Designing a minibinder for a DUF1643 domain-containing protein

The target is a DUF1643 domain-containing protein, or possibly one domain of it. Its binding site spans a helix, neighboring strands and their loops.

Target sequence: MADDVISDAVLSDDGRYRYLLTRQWAPPTAPQLTFVMLNPSTADASADDPTIRRCMAFARREGYGGIVVVNLFAYRATDPRRLLDVDDPIGPNNREILQSAIGLARHRVVAAWGVDGGTFGREQAIFVEHIATRHPLQELGRTKDGHPRHPLYVRGDAPLVDRTVGYA

The starting binder has 74 residues: MKEKFLKMKDAKEVLKVLLKISGLSSKEQKKVLDIFLKKFSNGKSKISSEEFESFLKKDGFDEPFIEFFSFFFN

Here is the predicted structure of the unmutated complex.
């Protein structure tokens, strides 16, 4: 079947921040799977990159009609180490946006911020864990130290499982 | 007393996010955003939580959506 995917995003005016990315292949009222990752890449063109394609594949597998992608840090960088050198890697609106996207999520929210999100991003990760009150966070995989794996670093058949133990 | 303020550019970005997760069509989203921009184009630099909530109610957003947004500003 032809893949009529509606692609959209919310960026800051200067393009330094991407607060939200969406992909929809069913009507807007259909369930969406929300992913919380580390930060957007500058290689994120309107065409899907490998990460977004992987998120879409997981969402289709689970019967969702689209994805919502938000990030612990809204600053666009291909190399996440650059977040350490940026004055405001979170972004002026990102906490409000995370509260909206996660608090209004009608369905599951997947933690997928990787090791970096659980280390230098830990304060933001804990914030996300605290605001995820409507639905327990899910994850596709977990590192030895308890970090939810990024979608590119799990098998395509990885199950969505509850993230019942967050950071302690 | 616990009124929160957003700069107009920040309120615009928040509204765009709310629209994208609202279940509205792209056409409806654009219409709501255009109405917002027209209403607040008169040089206001900030918007209060009460003004933003009032706008959402008048534009027919669902009650749970409005209720959540109200909590967001509290």
């Amino acid at each position: 079947m032809a893949d009529d995917v509606i692609s959209d995003a919310v960026l800051s005016d200067d393009g330094r921040y991407r607060y939200l990315l969406t992909r929809q292949w069913a009507p807007p009222t259909a369930p969406q799977l929300t992913f919380v990752m580390l930060n957007p890449s500058t290689a994120d063109a309107s065409a899907d990159d490998p990460t977004i394609r992987r998120c879409m594949a997981f969402a289709r597998r689970e019967g969702y009609g689209g994805i919502v992608v938000v990030n612990l840090f809204a600053y666009r960088a291909t190399d996440p180490r650059r977040l350490l050198d940026v004055d405001d890697p979170i972004g002026p609106n990102n906490r409000e946006i995370l509260q909206s996207a996660i608090g209004l999520a009608r369905h599951r929210v997947v933690a997928a911020w990787g090791v970096d999100g659980g280390t230098f991003g830990r304060e933001q990760a804990i914030f996300v864990e605290h605001i995820a009150t409507r639905h327990p966070l899910q994850e596709l995989g977990r590192t030895k130290d308890g970090h939810p794996r990024h979608p590119l670093y799990v098998r395509g058949d990885a199950p969505l499982v509850d993230r019942t133990v967050g950071y302690a | 007393m616990k009124e929160k303020f957003l700069k107009m550019k920040d309120a615009k970005e928040v509204l765009k996010v709310l629209l994208k997760i609202s279940g509205l069509s792209s056409k409806e989203q654009k219409k709501v955003l255009d109405i917002f921009l027209k209403k607040f184009s008169n040089g206001k630099s900030k918007i209060s939580s009460e003004e933003f909530e009032s706008f959402l109610k008048k534009d027919g957003f669902d009650e749970p959506f409005i209720e959540f947004f109200s909590f967001f500003f509290n």

All structures and outcomes here are computed, with no experimental check. Each round mutates the incumbent, the best binder so far, and is compared with it.

Q: Binder F71, in helix 4, has no steady target contact. Is the F71L variant's predicted binding stronger or weaker?

A: Weaker. The variant cannot be placed reliably on the target, and the contacts do not explain why.

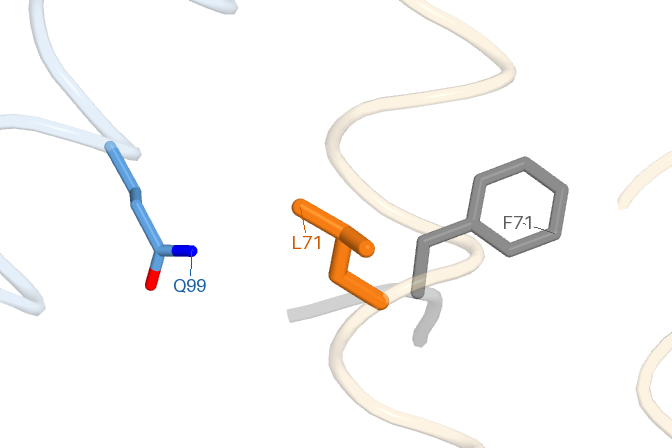
Close-up of F71L near target Q99, with the old side chain gray, the new one orange and target residues blue. In every panel, a dashed line is a polar contact in that particular model; the text follows the consensus of the predictions, so the two can differ.

Q: Binder K12 grazes target D13, while binder F68 packs against target Q99, S100, G103 and L104. Could K12H with F68W boost predicted affinity?

A: No, it likely stays level, so the incumbent remains. The pose shifts, H12 makes no steady contact, and W68 retains only target Q99 and G103. A larger ring seems tolerated without adding anything.

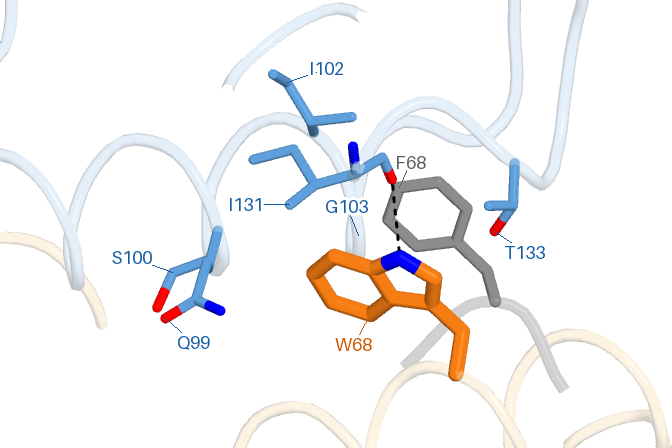
Close-up of F68W with target Q99, S100 and G103, the old binder laid onto the new pose.

Q: Binder I21, in helix 1, rests on target S100 and L104. Is I21L a good idea or a bad one?

A: A bad one; predicted binding drops and the pose becomes uncertain. The two side chains are the same size, so isoleucine's branching may matter.

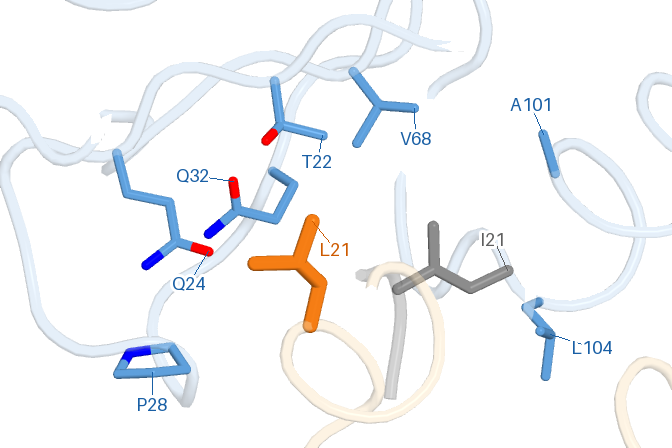
Close-up of I21L with target V68, A101 and L104.

Q: What outcome is expected when I21W, at that same position, joins L24Y, in a loop that brushes target P28?

A: Binding is likely impaired, with no dependable pose. Tryptophan may be too bulky, though either mutation could be responsible.

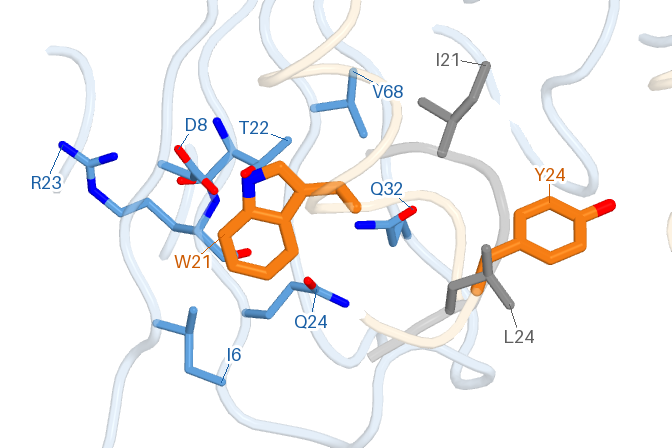
Close-up of I21W and L24Y with target I6, T22 and V68, the variant laid onto the earlier pose.

Q: Binder F72 lies against target E96 and Q99. In short, what is the expected effect of F72N together with I21Y?

A: It is expected to diminish binding greatly, and no convincing pose emerges. Crowding at 21, losing a nonpolar ring at 72, or both could explain this.

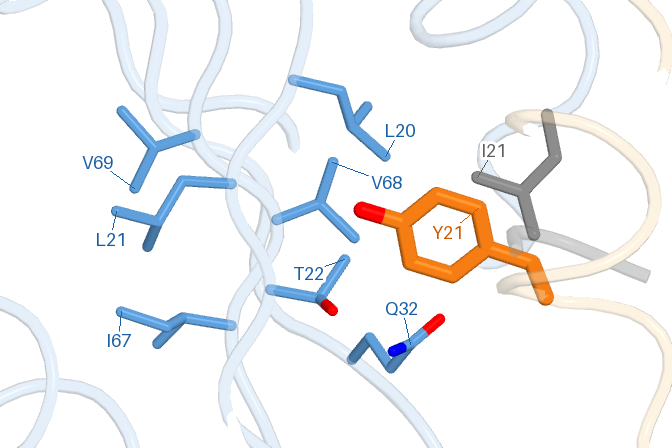
Close-up of I21Y with target L20, T22 and V68, the variant laid onto the earlier pose.

Q: Binder E13 touches target Y19, hydrogen-bonds to target N93 and sits near the like-charged target D13. Binder F65 packs on target L104. Would E13Y with F65Y bind more weakly or more strongly?

A: Probably neither; the prediction is roughly equal, and the pair is not kept. Y13 meets target S12, Y19 and N93 and hydrogen-bonds to target D13, while Y65 keeps the old contact. Extra hydrogen bonds need not pay, since polar groups must shed water to form them.

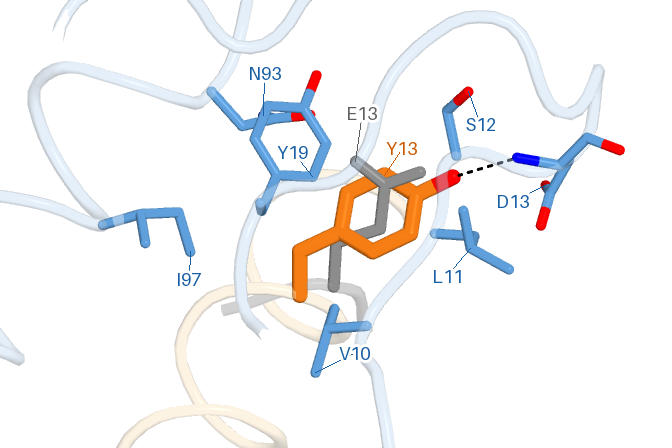
Close-up of E13Y with target S12, D13, Y19 and N93.

Q: Binder K20 lies across target D8, V10 and L20, forming a salt bridge with D8. Binder S26, in helix 2, grazes target I6. Does K20L with S26V make predicted binding stronger or weaker?

A: Stronger, and this becomes the incumbent. Binder L20 packs on target D8, L20 and T22, its backbone hydrogen-bonding to target Q32, and binder V26 meets target P28. Binder K16 takes over the salt bridge, so the pair plausibly adds nonpolar packing while keeping the charge paired.

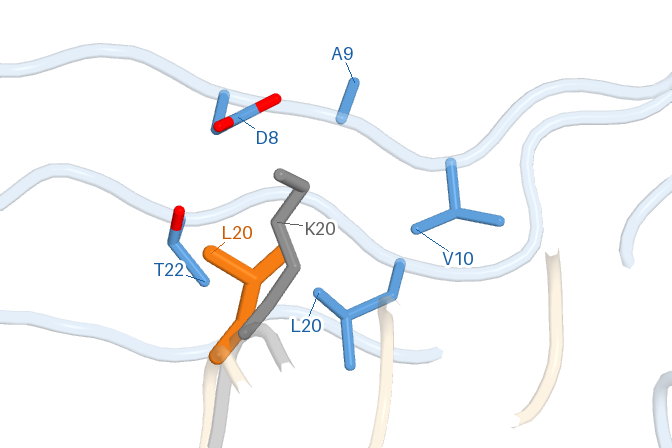
Close-up of K20L with target D8, V10, L20 and T22.

Q: Binder loop residue G23 skims target P28, T29 and R106, and binder Q29 skims target P28. Could G23Y with Q29H boost predicted affinity?

A: No, it likely falls sharply, and the pose is unreliable. The loop may need glycine's small size or flexibility, but neither mutation is tested alone.

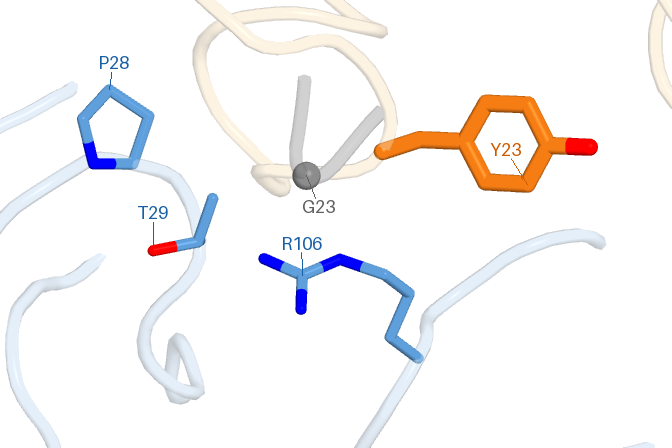
Close-up of G23Y with target P28, T29 and R106, the variant laid onto the earlier pose.

Q: Binder K16 pairs with target D8 and touches target V10, while binder L20 covers target D8, L20 and T22. Is K16R with L20M a good idea or a bad one?

A: A bad one; predicted binding drops, with no settled pose. Charge and nonpolar character are preserved, which suggests that shape matters at one or both positions.

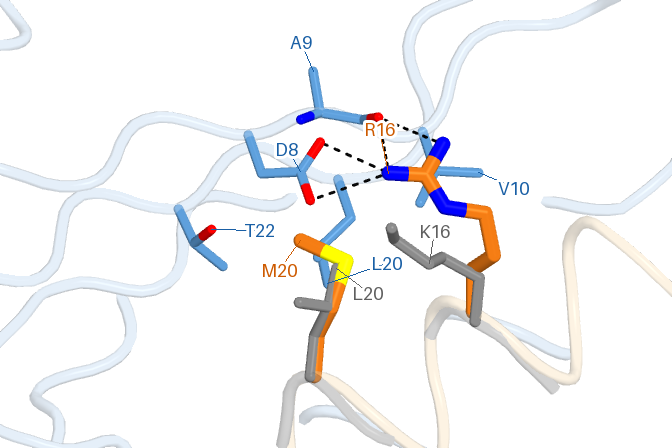
Close-up of K16R and L20M with target D8, V10, L20 and T22.

Q: In helix 1, binder V17 packs on target V10, L20 and I97, and binder L18 only brushes target S100 and L104. What is expected of V17M with L18F?

A: Binding is likely improved, and both carry forward. M17 lies on target I97 and S100, and F18 on target L104. The larger nonpolar side chains may together cover the target helix better.

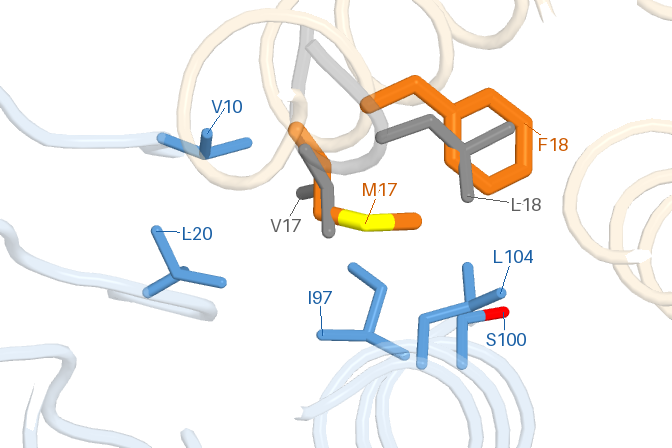
Close-up of V17M and L18F with target I97, S100 and L104.

Q: In the incumbent, binder F65 touches target L104, and binder F71 now rests on target E96 and Q99. Briefly, what should F65I with F71W do?

A: The pair is expected to diminish binding greatly. I65 has no steady contact, W71 moves to target Q99, G103 and L104, and binder F18 and I21 lose that leucine. The bigger ring may displace them, though the lost ring at 65 could also matter.

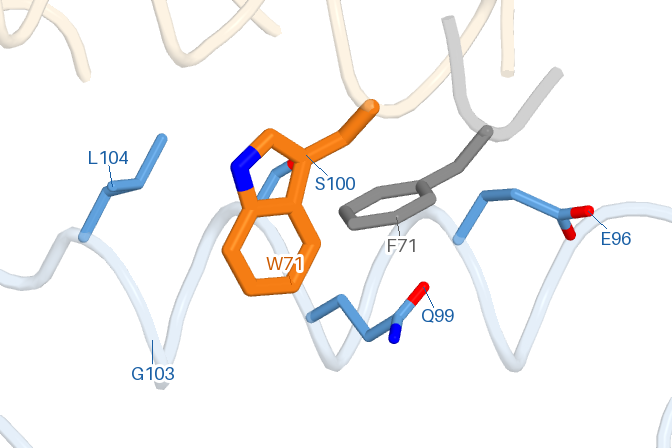
Close-up of F71W with target E96, Q99, G103 and L104.

Q: Binder E13 touches target V10 and hydrogen-bonds to target N93, still close to target D13. Would E13I bind more weakly or more strongly?

A: More strongly, the prediction says, making a new incumbent. I13 packs on target V10 and Y19. Tyrosine also removed the charge, with no gain alongside F65Y, so a compact nonpolar fit probably counts as well as relief from repulsion.

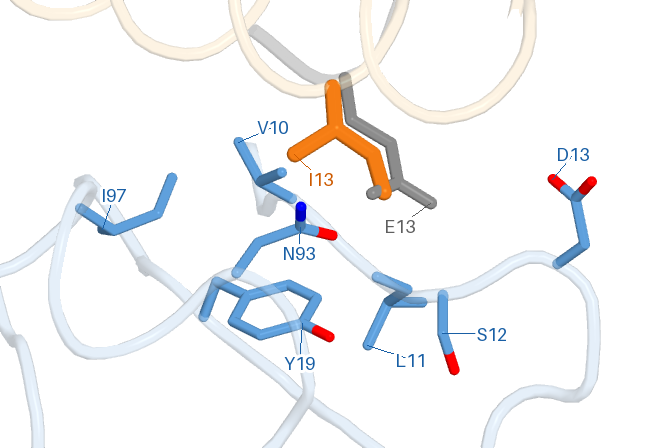
Close-up of E13I with target V10, D13, Y19 and N93.

Q: In helix 4, binder P64 grazes target L104, and binder I66 has no steady target contact. With P64D and I66L, is predicted binding stronger or weaker?

A: Stronger, and both are kept. D64 forms a salt bridge with target R134, while L66 still lacks steady contact. The charge pair is a plausible cause, but an effect within the binder is also possible.

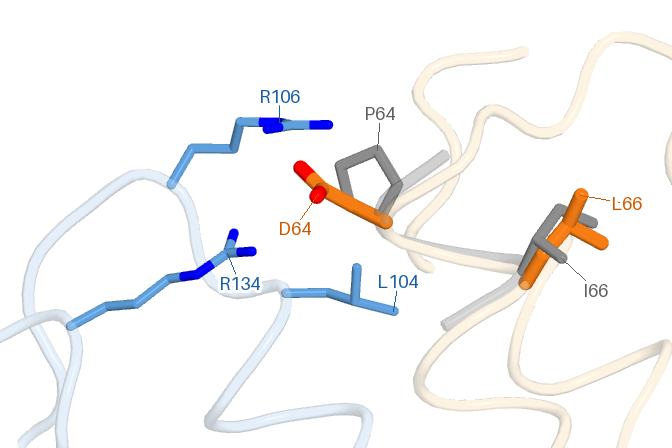
Close-up of P64D and I66L with target L104, R106 and R134.

Q: Binder F71 sits on target E96 and Q99. Could F71L boost this incumbent's predicted affinity?

A: No, it likely stays level, and F71 remains. Leucine keeps both contacts, though binder D64 loses its salt bridge. This mutation hurt the starting design, so its effect evidently depends on the rest of the binder.

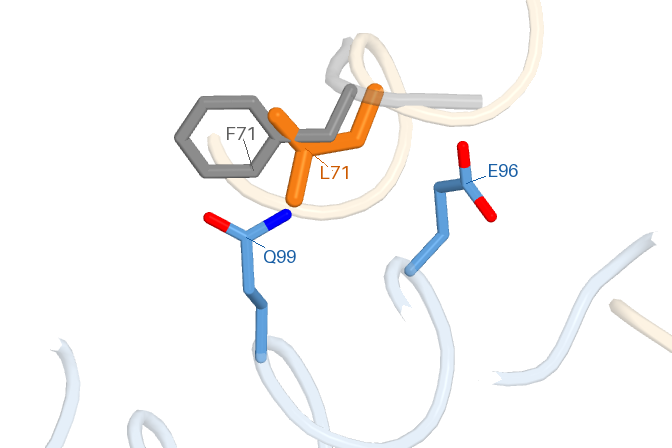
Close-up of F71L with target E96 and Q99.

Q: At that same contact with target E96 and Q99, is F71D a good idea or a bad one?

A: A bad one; predicted binding drops steeply. D71 only grazes target L104, and binder F18 and D64 lose their partners. A short acid probably packs poorly and is repelled by target E96.

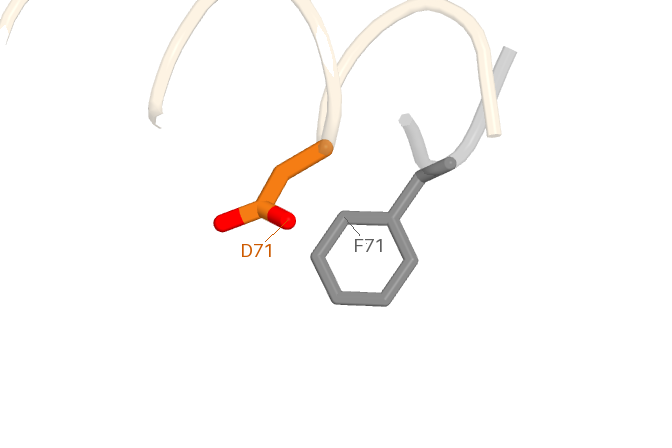
Close-up of F71D, the old binder laid onto the new pose.

Q: Binder F68 spans target Q99, S100, G103 and L104. What outcome is expected from F68K?

A: Binding is likely much impaired. K68 hardly reaches target L104, and binder F18, I21 and V26 also lose contacts. A flexible, charged chain presumably cannot replace a broad ring lying against the helix.

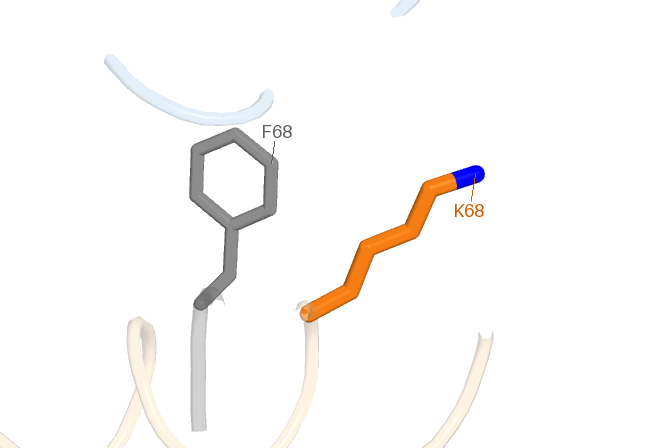
Close-up of F68K, the old binder laid onto the new pose.

Q: Binder F65 leans on target L104. In short, what is the expected effect of F65H?

A: It is expected to diminish binding, although H65 keeps that contact. Since tyrosine seemed tolerated, histidine's smaller, more polar ring may be a poorer partner for leucine.

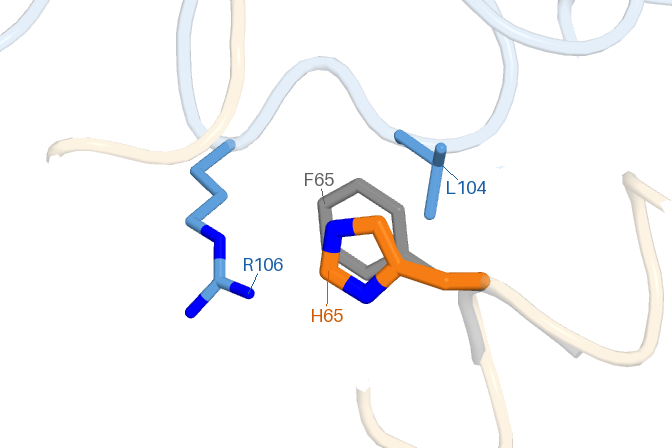
Close-up of F65H with target L104 and R106.

The best design carries E13I, V17M, L18F, K20L, S26V, P64D and I66L. It has a confidently modelled interface and is predicted to bind far better than the start.

Final sequence: MKEKFLKMKDAKIVLKMFLLISGLSVKEQKKVLDIFLKKFSNGKSKISSEEFESFLKKDGFDEDFLEFFSFFFN

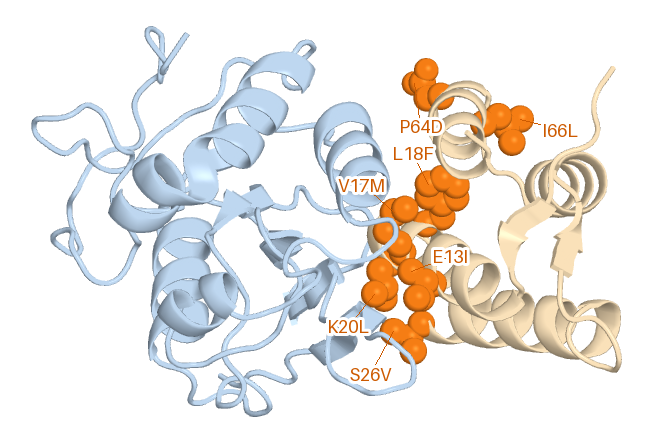
The final complex, with the target pale blue, the binder pale orange and side chains that differ from the start as orange spheres.

The predictions favor a mostly nonpolar binder face. Binder I13 and L20 cover the target's strands, with binder V26 on target I6. Binder M17, F18 and I21 meet the target helix at I97, S100 and L104. From helix 4, binder F65, F68, F71 and F72 cover target E96 through L104; large hydrophobic rings suit this stretch, though leucine can serve at 71 in the improved binder. Polar partners complete the interface: binder D10 with target N93, binder K16 with target D8, and binder D64 with target R134.

The predictions disfavor lysine at binder position 68, aspartate at 71, histidine at 65, an acid beside target D13, and every replacement tried for binder I21. Bulk at binder G23, tryptophan at 71, asparagine at 72 and swaps of binder K16 or L20 also warrant caution, though these are seen only in pairs of mutations.